# Substitutions in a minibinder against a cyclophilin TM1367-like protein

The target was a cyclophilin TM1367-like domain-containing protein from Alphaproteobacteria, and the sequence used may represent one domain of it. The site combined strands bearing aromatic side chains with loops bearing aliphatic, polar and charged ones. The binder was a 74-residue helical miniprotein.

Target sequence: MHNNDKNLILKFNSKLFEINLRNTETARLIAESVPIKSKIQTWGEEIFFNTNLQVKLEDDARDVMQLGELAFWTEGSAIAIGYGKTPVSVGQEIRLIGPCNVWADCSFKKSDFDNIKSGDEISLDWR

Starting binder sequence: QNLAGFDPEATIAKLRKLLEEKQKRPKNKDKKPSKKEREDYKEIYMDLRALFKAGREKEARELYEELREIRKQQ

A model of the two together, with the target as the first chain:
Amino acid sequence: MHNNDKNLILKFNSKLFEINLRNTETARLIAESVPIKSKIQTWGEEIFFNTNLQVKLEDDARDVMQLGELAFWTEGSAIAIGYGKTPVSVGQEIRLIGPCNVWADCSFKKSDFDNIKSGDEISLDWR
Amino acid sequence: QNLAGFDPEATIAKLRKLLEEKQKRPKNKDKKPSKKEREDYKEIYMDLRALFKAGREKEARELYEELREIRKQQ
């Protein structure tokens, strides 16, 4: 039995996104906590949304991301997705406010984030 | 564009005081962060995000770098 029917789906901006979980404690805890329904907050070319999870910072946490990585901001208990420059970016890097656990991947394009505003709905659940 | 209810000067003063307190505490590797301590850091980070949004880049960047130094000590 394969688990293709067990992929997480992130929904925002009237689109559905398949989420590929990494093999991390953060990914496991998030997957156990769905469904999550929340409101988007923005900061430069980053979106983030609150969860109820308390997760420890992992040894390989970092604040610089690549497009397509899903982060978890442990201090704020929030899932974060950087898609371009933020106020603290150096050059073209995607730099979040502080170190985050990287827990999943998705084939995002920058245009997937067009017209997003603070307060827009976002949800994460099993397929 | 409307920043009603957000006071950058008060926020900067608050953050300076909070970061000064955090810098004075010695490391305690045997003690897990309290719920209050986690909420303090969340508030600091959210205030920094707001200061950048409000165009207070110089002060925000100074505080951001100070926070990074404090976090290196932990």

The binder's second and third helices faced the site, which included target Trp43, Phe48 and Trp73 on the strands and Glu75, Pro87, Val88 and Ile97 in the loops. All structures were computer models, and all effects on binding were predicted from them rather than measured. Each trial was made on, and compared with, the current lead, meaning the best design up to that point.

## Trial 1: glutamate 57 to aspartate, leucine 67 to isoleucine

Changing binder glutamate 57 to aspartate and leucine 67 to isoleucine left the ranking about the same. Neither third-helix position made steady contact with the target before or after. Some contacts shifted elsewhere, but the starting design remained the current lead.

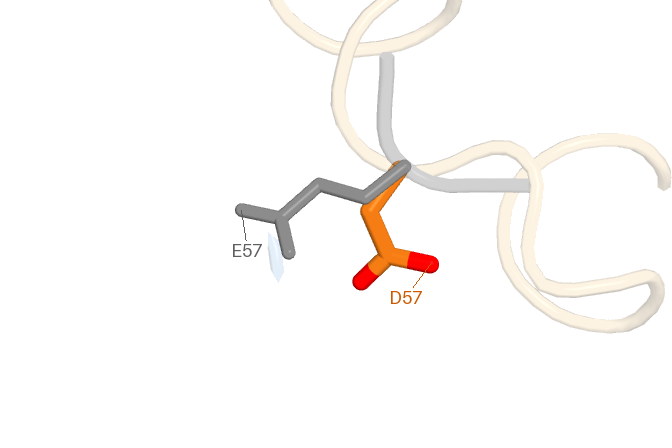
Binder glutamate 57 to aspartate, with the old side chain gray and the new one orange; target residues, blue in close-ups, are too distant to appear here. Dashes in these pictures mark polar contacts in a single prediction; some don't hold up in repeat predictions, and the text doesn't count them.

## Trial 2: phenylalanine 52 to isoleucine, arginine 71 to histidine

With phenylalanine 52 changed to isoleucine and arginine 71 to histidine, the binder ranked far lower. Phe52, on the second helix, had rested against target Trp43, Pro87 and Val88, while Arg71 had formed a salt bridge with target Glu75. The variant could not be placed reliably on the target, and either loss could have been responsible.

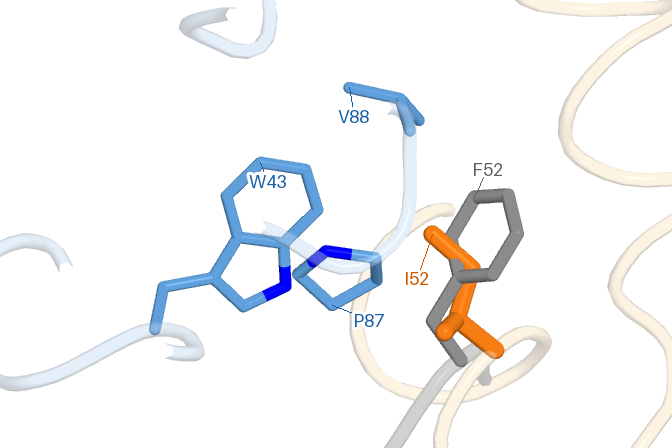
Binder phenylalanine 52 to isoleucine, with target Trp43, Pro87 and Val88.

## Trial 3: methionine 46 to phenylalanine, phenylalanine 52 to alanine

Changing methionine 46 to phenylalanine and phenylalanine 52 to alanine sharply decreased predicted affinity. Binder Met46 had lain against target Phe48 and Trp73. No dependable binding arrangement emerged, so crowding at position 46 and a gap at position 52 were only possible explanations.

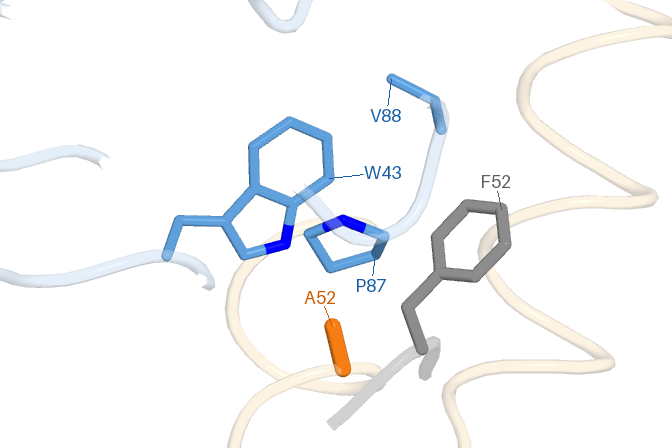
Binder phenylalanine 52 to alanine, with target Trp43, Pro87 and Val88.

## Trial 4: phenylalanine 52 to isoleucine, arginine 61 to histidine

Phenylalanine 52 to isoleucine, now paired with arginine 61 to histidine, scored far below the current lead. Binder Arg61 had reached from the third helix to hydrogen-bond with the backbone of target Pro87, a distance histidine might not span. The variant's placement was again uncertain.

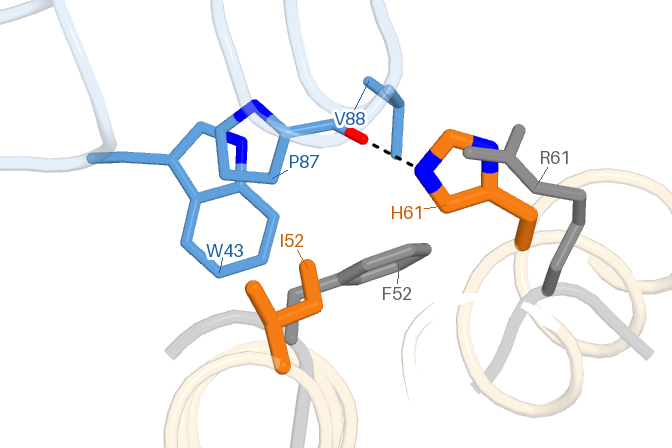
Binder phenylalanine 52 to isoleucine and arginine 61 to histidine, with target Trp43, Pro87 and Val88.

## Trial 5: leucine 48 to phenylalanine, phenylalanine 52 to leucine

The combination of leucine 48 to phenylalanine and phenylalanine 52 to leucine came out far behind in the prediction. Binder Leu48 had only grazed target Ile97, and the variant gave no trustworthy complex. Every design lacking Phe52 had behaved this way, suggesting that its broad ring suited target Trp43 and Pro87 better than smaller aliphatic groups did. Each, however, carried a second substitution.

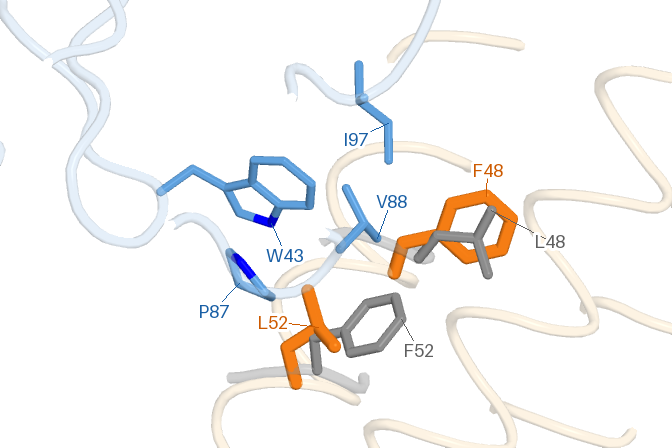
Binder phenylalanine 52 to leucine and leucine 48 to phenylalanine, with target Trp43, Pro87, Val88 and Ile97.

## Trial 6: alanine 4 to proline, arginine 49 to methionine

Changing alanine 4 to proline and arginine 49 to methionine increased predicted affinity, and both were carried forward. Binder position 4, in a loop, had no steady target contact with either residue. Arg49, on the second helix, had lain against target Trp43, Phe48 and Ile97 and formed a salt bridge with Glu46.

Methionine gave up the salt bridge, kept that packing and a backbone hydrogen bond to target Trp43, and also reached Trp73. A flexible, uncharged side chain probably suited this largely aromatic surface better.

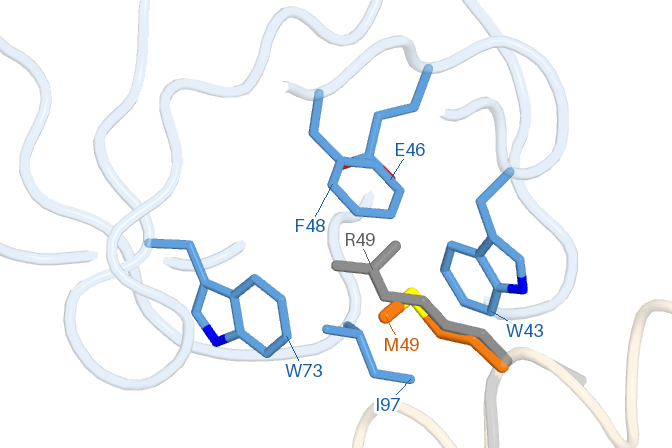
Binder arginine 49 to methionine, with target Trp43, Glu46, Phe48, Trp73 and Ile97.

## Trial 7: glutamine 23 to glutamate, glutamate 57 to aspartate

A variant combining glutamine 23 to glutamate with glutamate 57 to aspartate scored about level with the current lead and was not kept. These positions, on the binder's first and third helices, had no lasting contact with the target in either form.

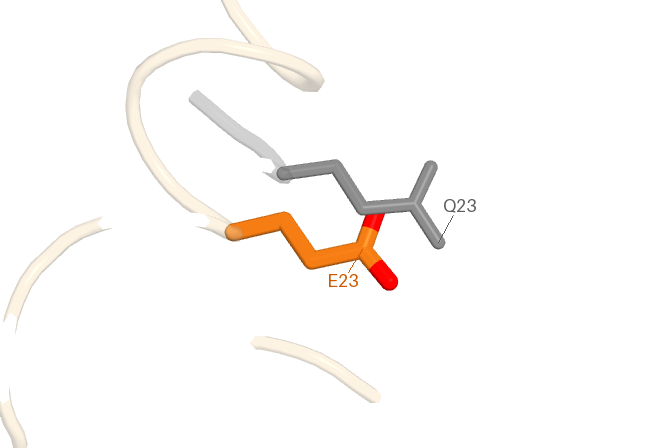
Binder glutamine 23 to glutamate, with no target residue near enough to draw.

## Trial 8: methionine 49 to arginine

When methionine 49 was returned to arginine, the binder ranked lower. The salt bridge to target Glu46 reappeared, but the contact with Trp73 and the backbone hydrogen bond to Trp43 were absent. Because binder Pro4 stayed in place, this comparison isolated the benefit of Met49, whose nonpolar packing apparently outweighed the charge pair.

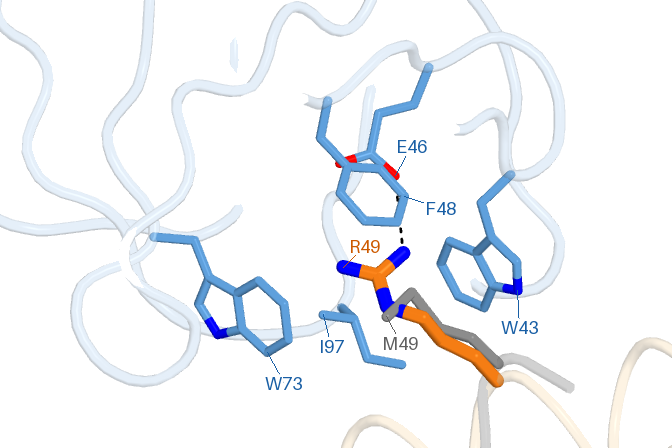
Binder methionine 49 to arginine, with target Trp43, Glu46, Phe48, Trp73 and Ile97.

## Trial 9: tyrosine 64 to phenylalanine

Changing tyrosine 64 to phenylalanine decreased predicted affinity. At this third-helix position, both rings sat against target Val88 and Ile97. Elsewhere, binder Arg38 lost a hydrogen bond to the backbone of target Thr74, and binder Lys42 gained one to that of target Gly76. The tyrosine hydroxyl seemed to matter, but the contacts did not show why.

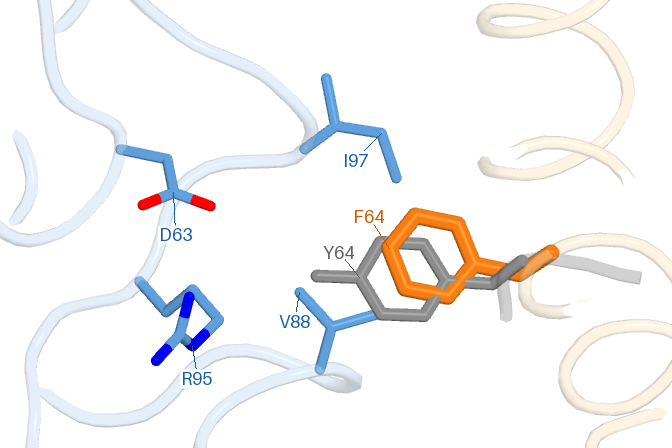
Binder tyrosine 64 to phenylalanine, with target Asp63, Val88, Arg95 and Ile97.

## Trial 10: tyrosine 45 to arginine

The tyrosine 45 to arginine variant came out ahead in the prediction and became the current lead. Binder Tyr45, on the second helix, had leaned on target Trp73 and Ile97. Arginine lay along target Glu75, Ile97 and Gly98 and formed a salt bridge with Glu75, although binder Arg38 lost its hydrogen bond to target Thr74. Arginine's long stem and charged tip plausibly matched this boundary between nonpolar and acidic surface.

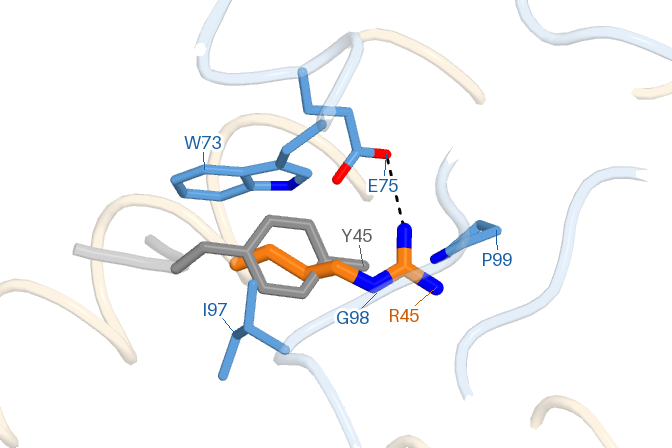
Binder tyrosine 45 to arginine, with target Trp73, Glu75, Ile97, Gly98 and Pro99.

## Trial 11: lysine 42 to glycine, alanine 50 to asparagine

With lysine 42 changed to glycine and alanine 50 to asparagine, the design scored above the current lead and replaced it. Binder Lys42 had pressed against target Glu75, whereas glycine only brushed Trp73, Glu75 and Gly76. Position 50, also on the second helix, had no steady partner in either form.

Binder Lys35 gained contact with target Gln54, and binder Met46 with target Phe48. Removing the lysine may have let the helix settle against the target, but neither substitution was tested alone.

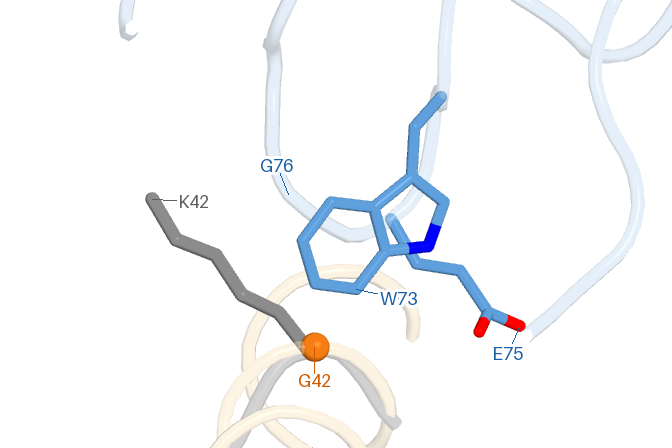
Binder lysine 42 to glycine, with the old binder overlaid on the new pose beside target Trp73, Glu75 and Gly76.

## Trial 12: glutamate 9 to aspartate, arginine 45 to tyrosine

Glutamate 9 to aspartate together with arginine 45 to tyrosine ranked lower. Binder position 9, on the first helix, did not steadily engage the target. Tyr45 preserved packing against target Trp73, Ile97 and Gly98. It lacked both the salt bridge to Glu75 and the hydrogen bond to the Ile97 backbone that arginine made in the current lead.

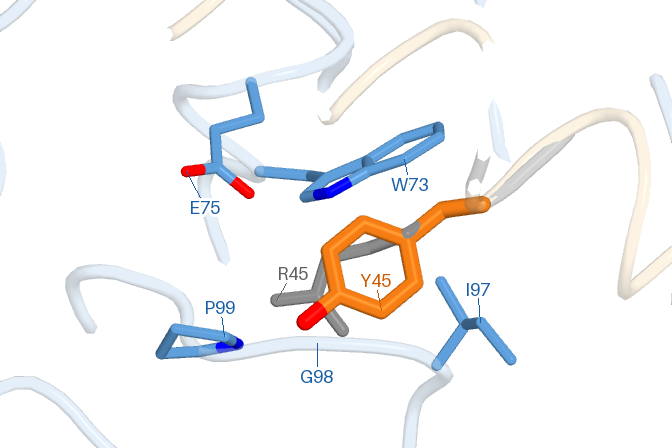
Binder arginine 45 to tyrosine, with target Trp73, Glu75, Ile97, Gly98 and Pro99.

## Trial 13: glycine 42 to isoleucine

Changing glycine 42 to isoleucine greatly decreased predicted affinity. Isoleucine made only glancing contact with target Trp73 and Gly76, and the binder shifted. Its Arg45 switched salt-bridge partners from target Glu75 to Glu46, while its Lys35 and Arg38 lost target Gln54, which binder Lys32 now touched. The branched side chain probably did not fit the previous arrangement.

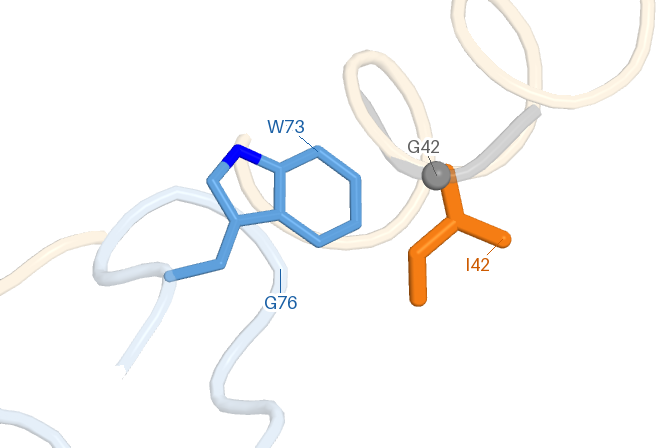
Binder glycine 42 to isoleucine, with the old binder overlaid on the new pose beside target Trp73 and Gly76.

## Trial 14: arginine 45 to tyrosine

On its own, arginine 45 to tyrosine scored below the current lead. The ring touched target Trp73 and Ile97 but replaced neither of arginine's polar interactions. A new salt bridge between binder Arg68 and target Asp63 evidently did not compensate. The change at position 45 was thus enough to lower the ranking without Asp9.

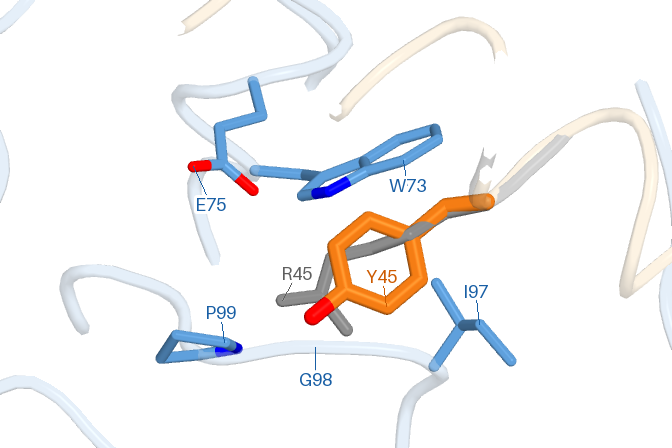
Binder arginine 45 to tyrosine, beside target Trp73, Glu75, Ile97, Gly98 and Pro99.

## Trial 15: lysine 53 to glutamine, arginine 61 to isoleucine

Changing lysine 53 to glutamine and arginine 61 to isoleucine left predicted affinity essentially unchanged, and neither was retained. On the second helix, binder Gln53 kept lysine's hydrogen bond to the backbone of target Thr42 but no longer rested on Trp43. Binder Ile61 merely skimmed target Pro87, without arginine's hydrogen bond. The lost interactions were either minor or offset by new packing, including binder Phe52 against target Ile97.

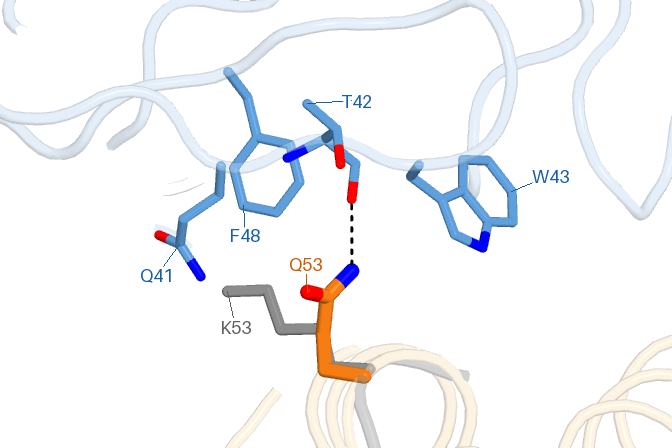
Binder lysine 53 to glutamine, with the old binder overlaid on the new pose beside target Gln41, Thr42, Trp43 and Phe48.

## Trial 16: arginine 38 to leucine

The arginine 38 to leucine variant ranked about even with the current lead and was set aside. Binder Arg38, on the second helix, had hydrogen-bonded to target Gln54, whereas leucine found no steady partner. The binder shifted, and new contacts, including a hydrogen bond from its Lys53 to target Gln41, may have balanced the losses.

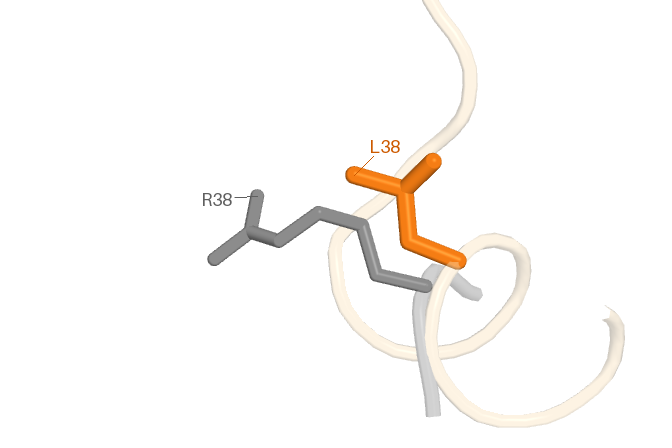
Binder arginine 38 to leucine, with the old binder overlaid on the new pose and no target residue near enough to draw.

## Trial 17: lysine 32 to glutamate, arginine 45 to tyrosine

Lysine 32 to glutamate, combined with arginine 45 to tyrosine, came out behind in the prediction. In a binder loop, Glu32 made faint contact with target Lys56, where lysine had had no steady partner. Binder Tyr45 again touched target Trp73 and Ile97 without arginine's polar bonds, which probably accounted for the decline.

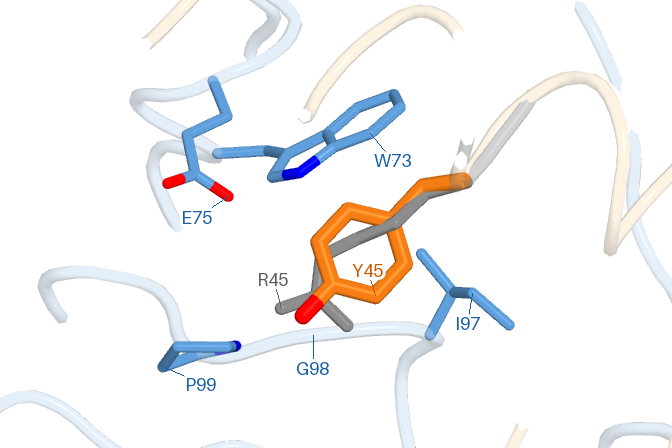
Binder arginine 45 to tyrosine, shown with target Trp73, Glu75, Ile97, Gly98 and Pro99.

## Trial 18: arginine 45 to methionine, methionine 46 to valine

After arginine 45 was changed to methionine and methionine 46 to valine, predicted affinity decreased. Binder Met45 lay against target Ile97, Gly98 and Pro99 but could not form a salt bridge. The shorter Val46 touched target Trp73 and Glu75 but missed Phe48, and the binder shifted. The result was consistent with a preference for positive charge at position 45, although the valine may also have contributed.

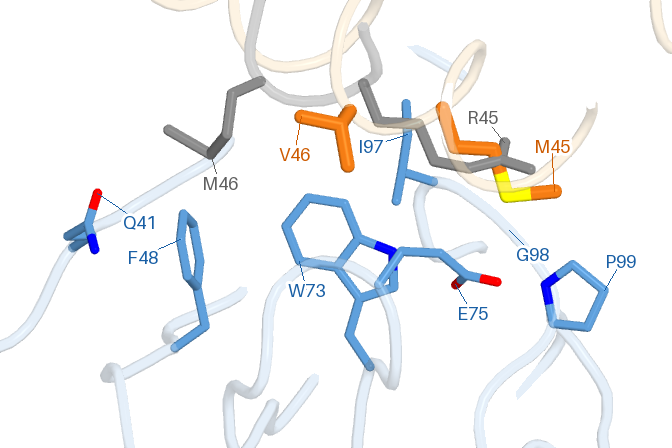
Binder arginine 45 to methionine and methionine 46 to valine, with target residues including Phe48, Trp73, Glu75 and Ile97.

## The final design

The best design came from trial 11 and ranked far higher than the start, with a confidently predicted interface. It carried alanine 4 to proline, lysine 42 to glycine, tyrosine 45 to arginine, arginine 49 to methionine and alanine 50 to asparagine.

Final binder sequence: QNLPGFDPEATIAKLRKLLEEKQKRPKNKDKKPSKKEREDYGEIRMDLMNLFKAGREKEARELYEELREIRKQQ

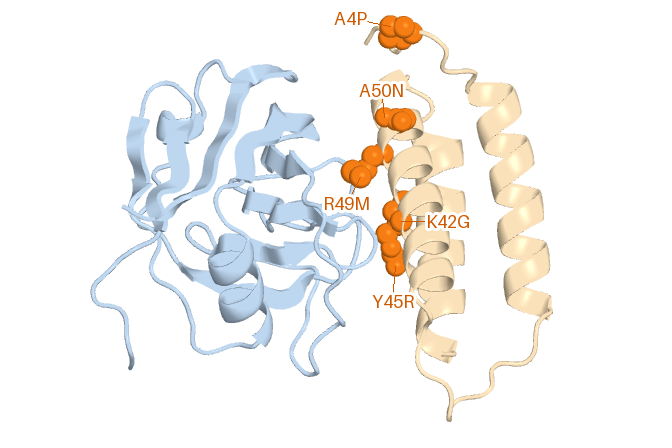
The final complex, with the target pale blue, the binder pale orange and side chains that differ from the start as orange spheres.

## What the predictions favored

The predictions favored a nonpolar center on the binder's second helix. Met49 covered target Trp43, Phe48, Trp73 and Ile97, with binder Met46 alongside, and binder Phe52 met target Trp43, Pro87 and Val88. Charge depended on location: arginine was preferred at binder position 45, where it reached target Glu75 and the Ile97 backbone, but disfavored at 49 despite forming a salt bridge. Glycine was preferred to isoleucine at binder position 42, and tyrosine to phenylalanine at 64.

Binder positions 38, 53 and 61 tolerated some substitutions, and conservative changes away from the interface brought no predicted gain. The predictions argued against a branched side chain at 42, tyrosine and possibly other neutral residues at 45, arginine at 49, loss of the hydroxyl at 64 and, on the evidence of paired substitutions, loss of the aromatic ring at 52.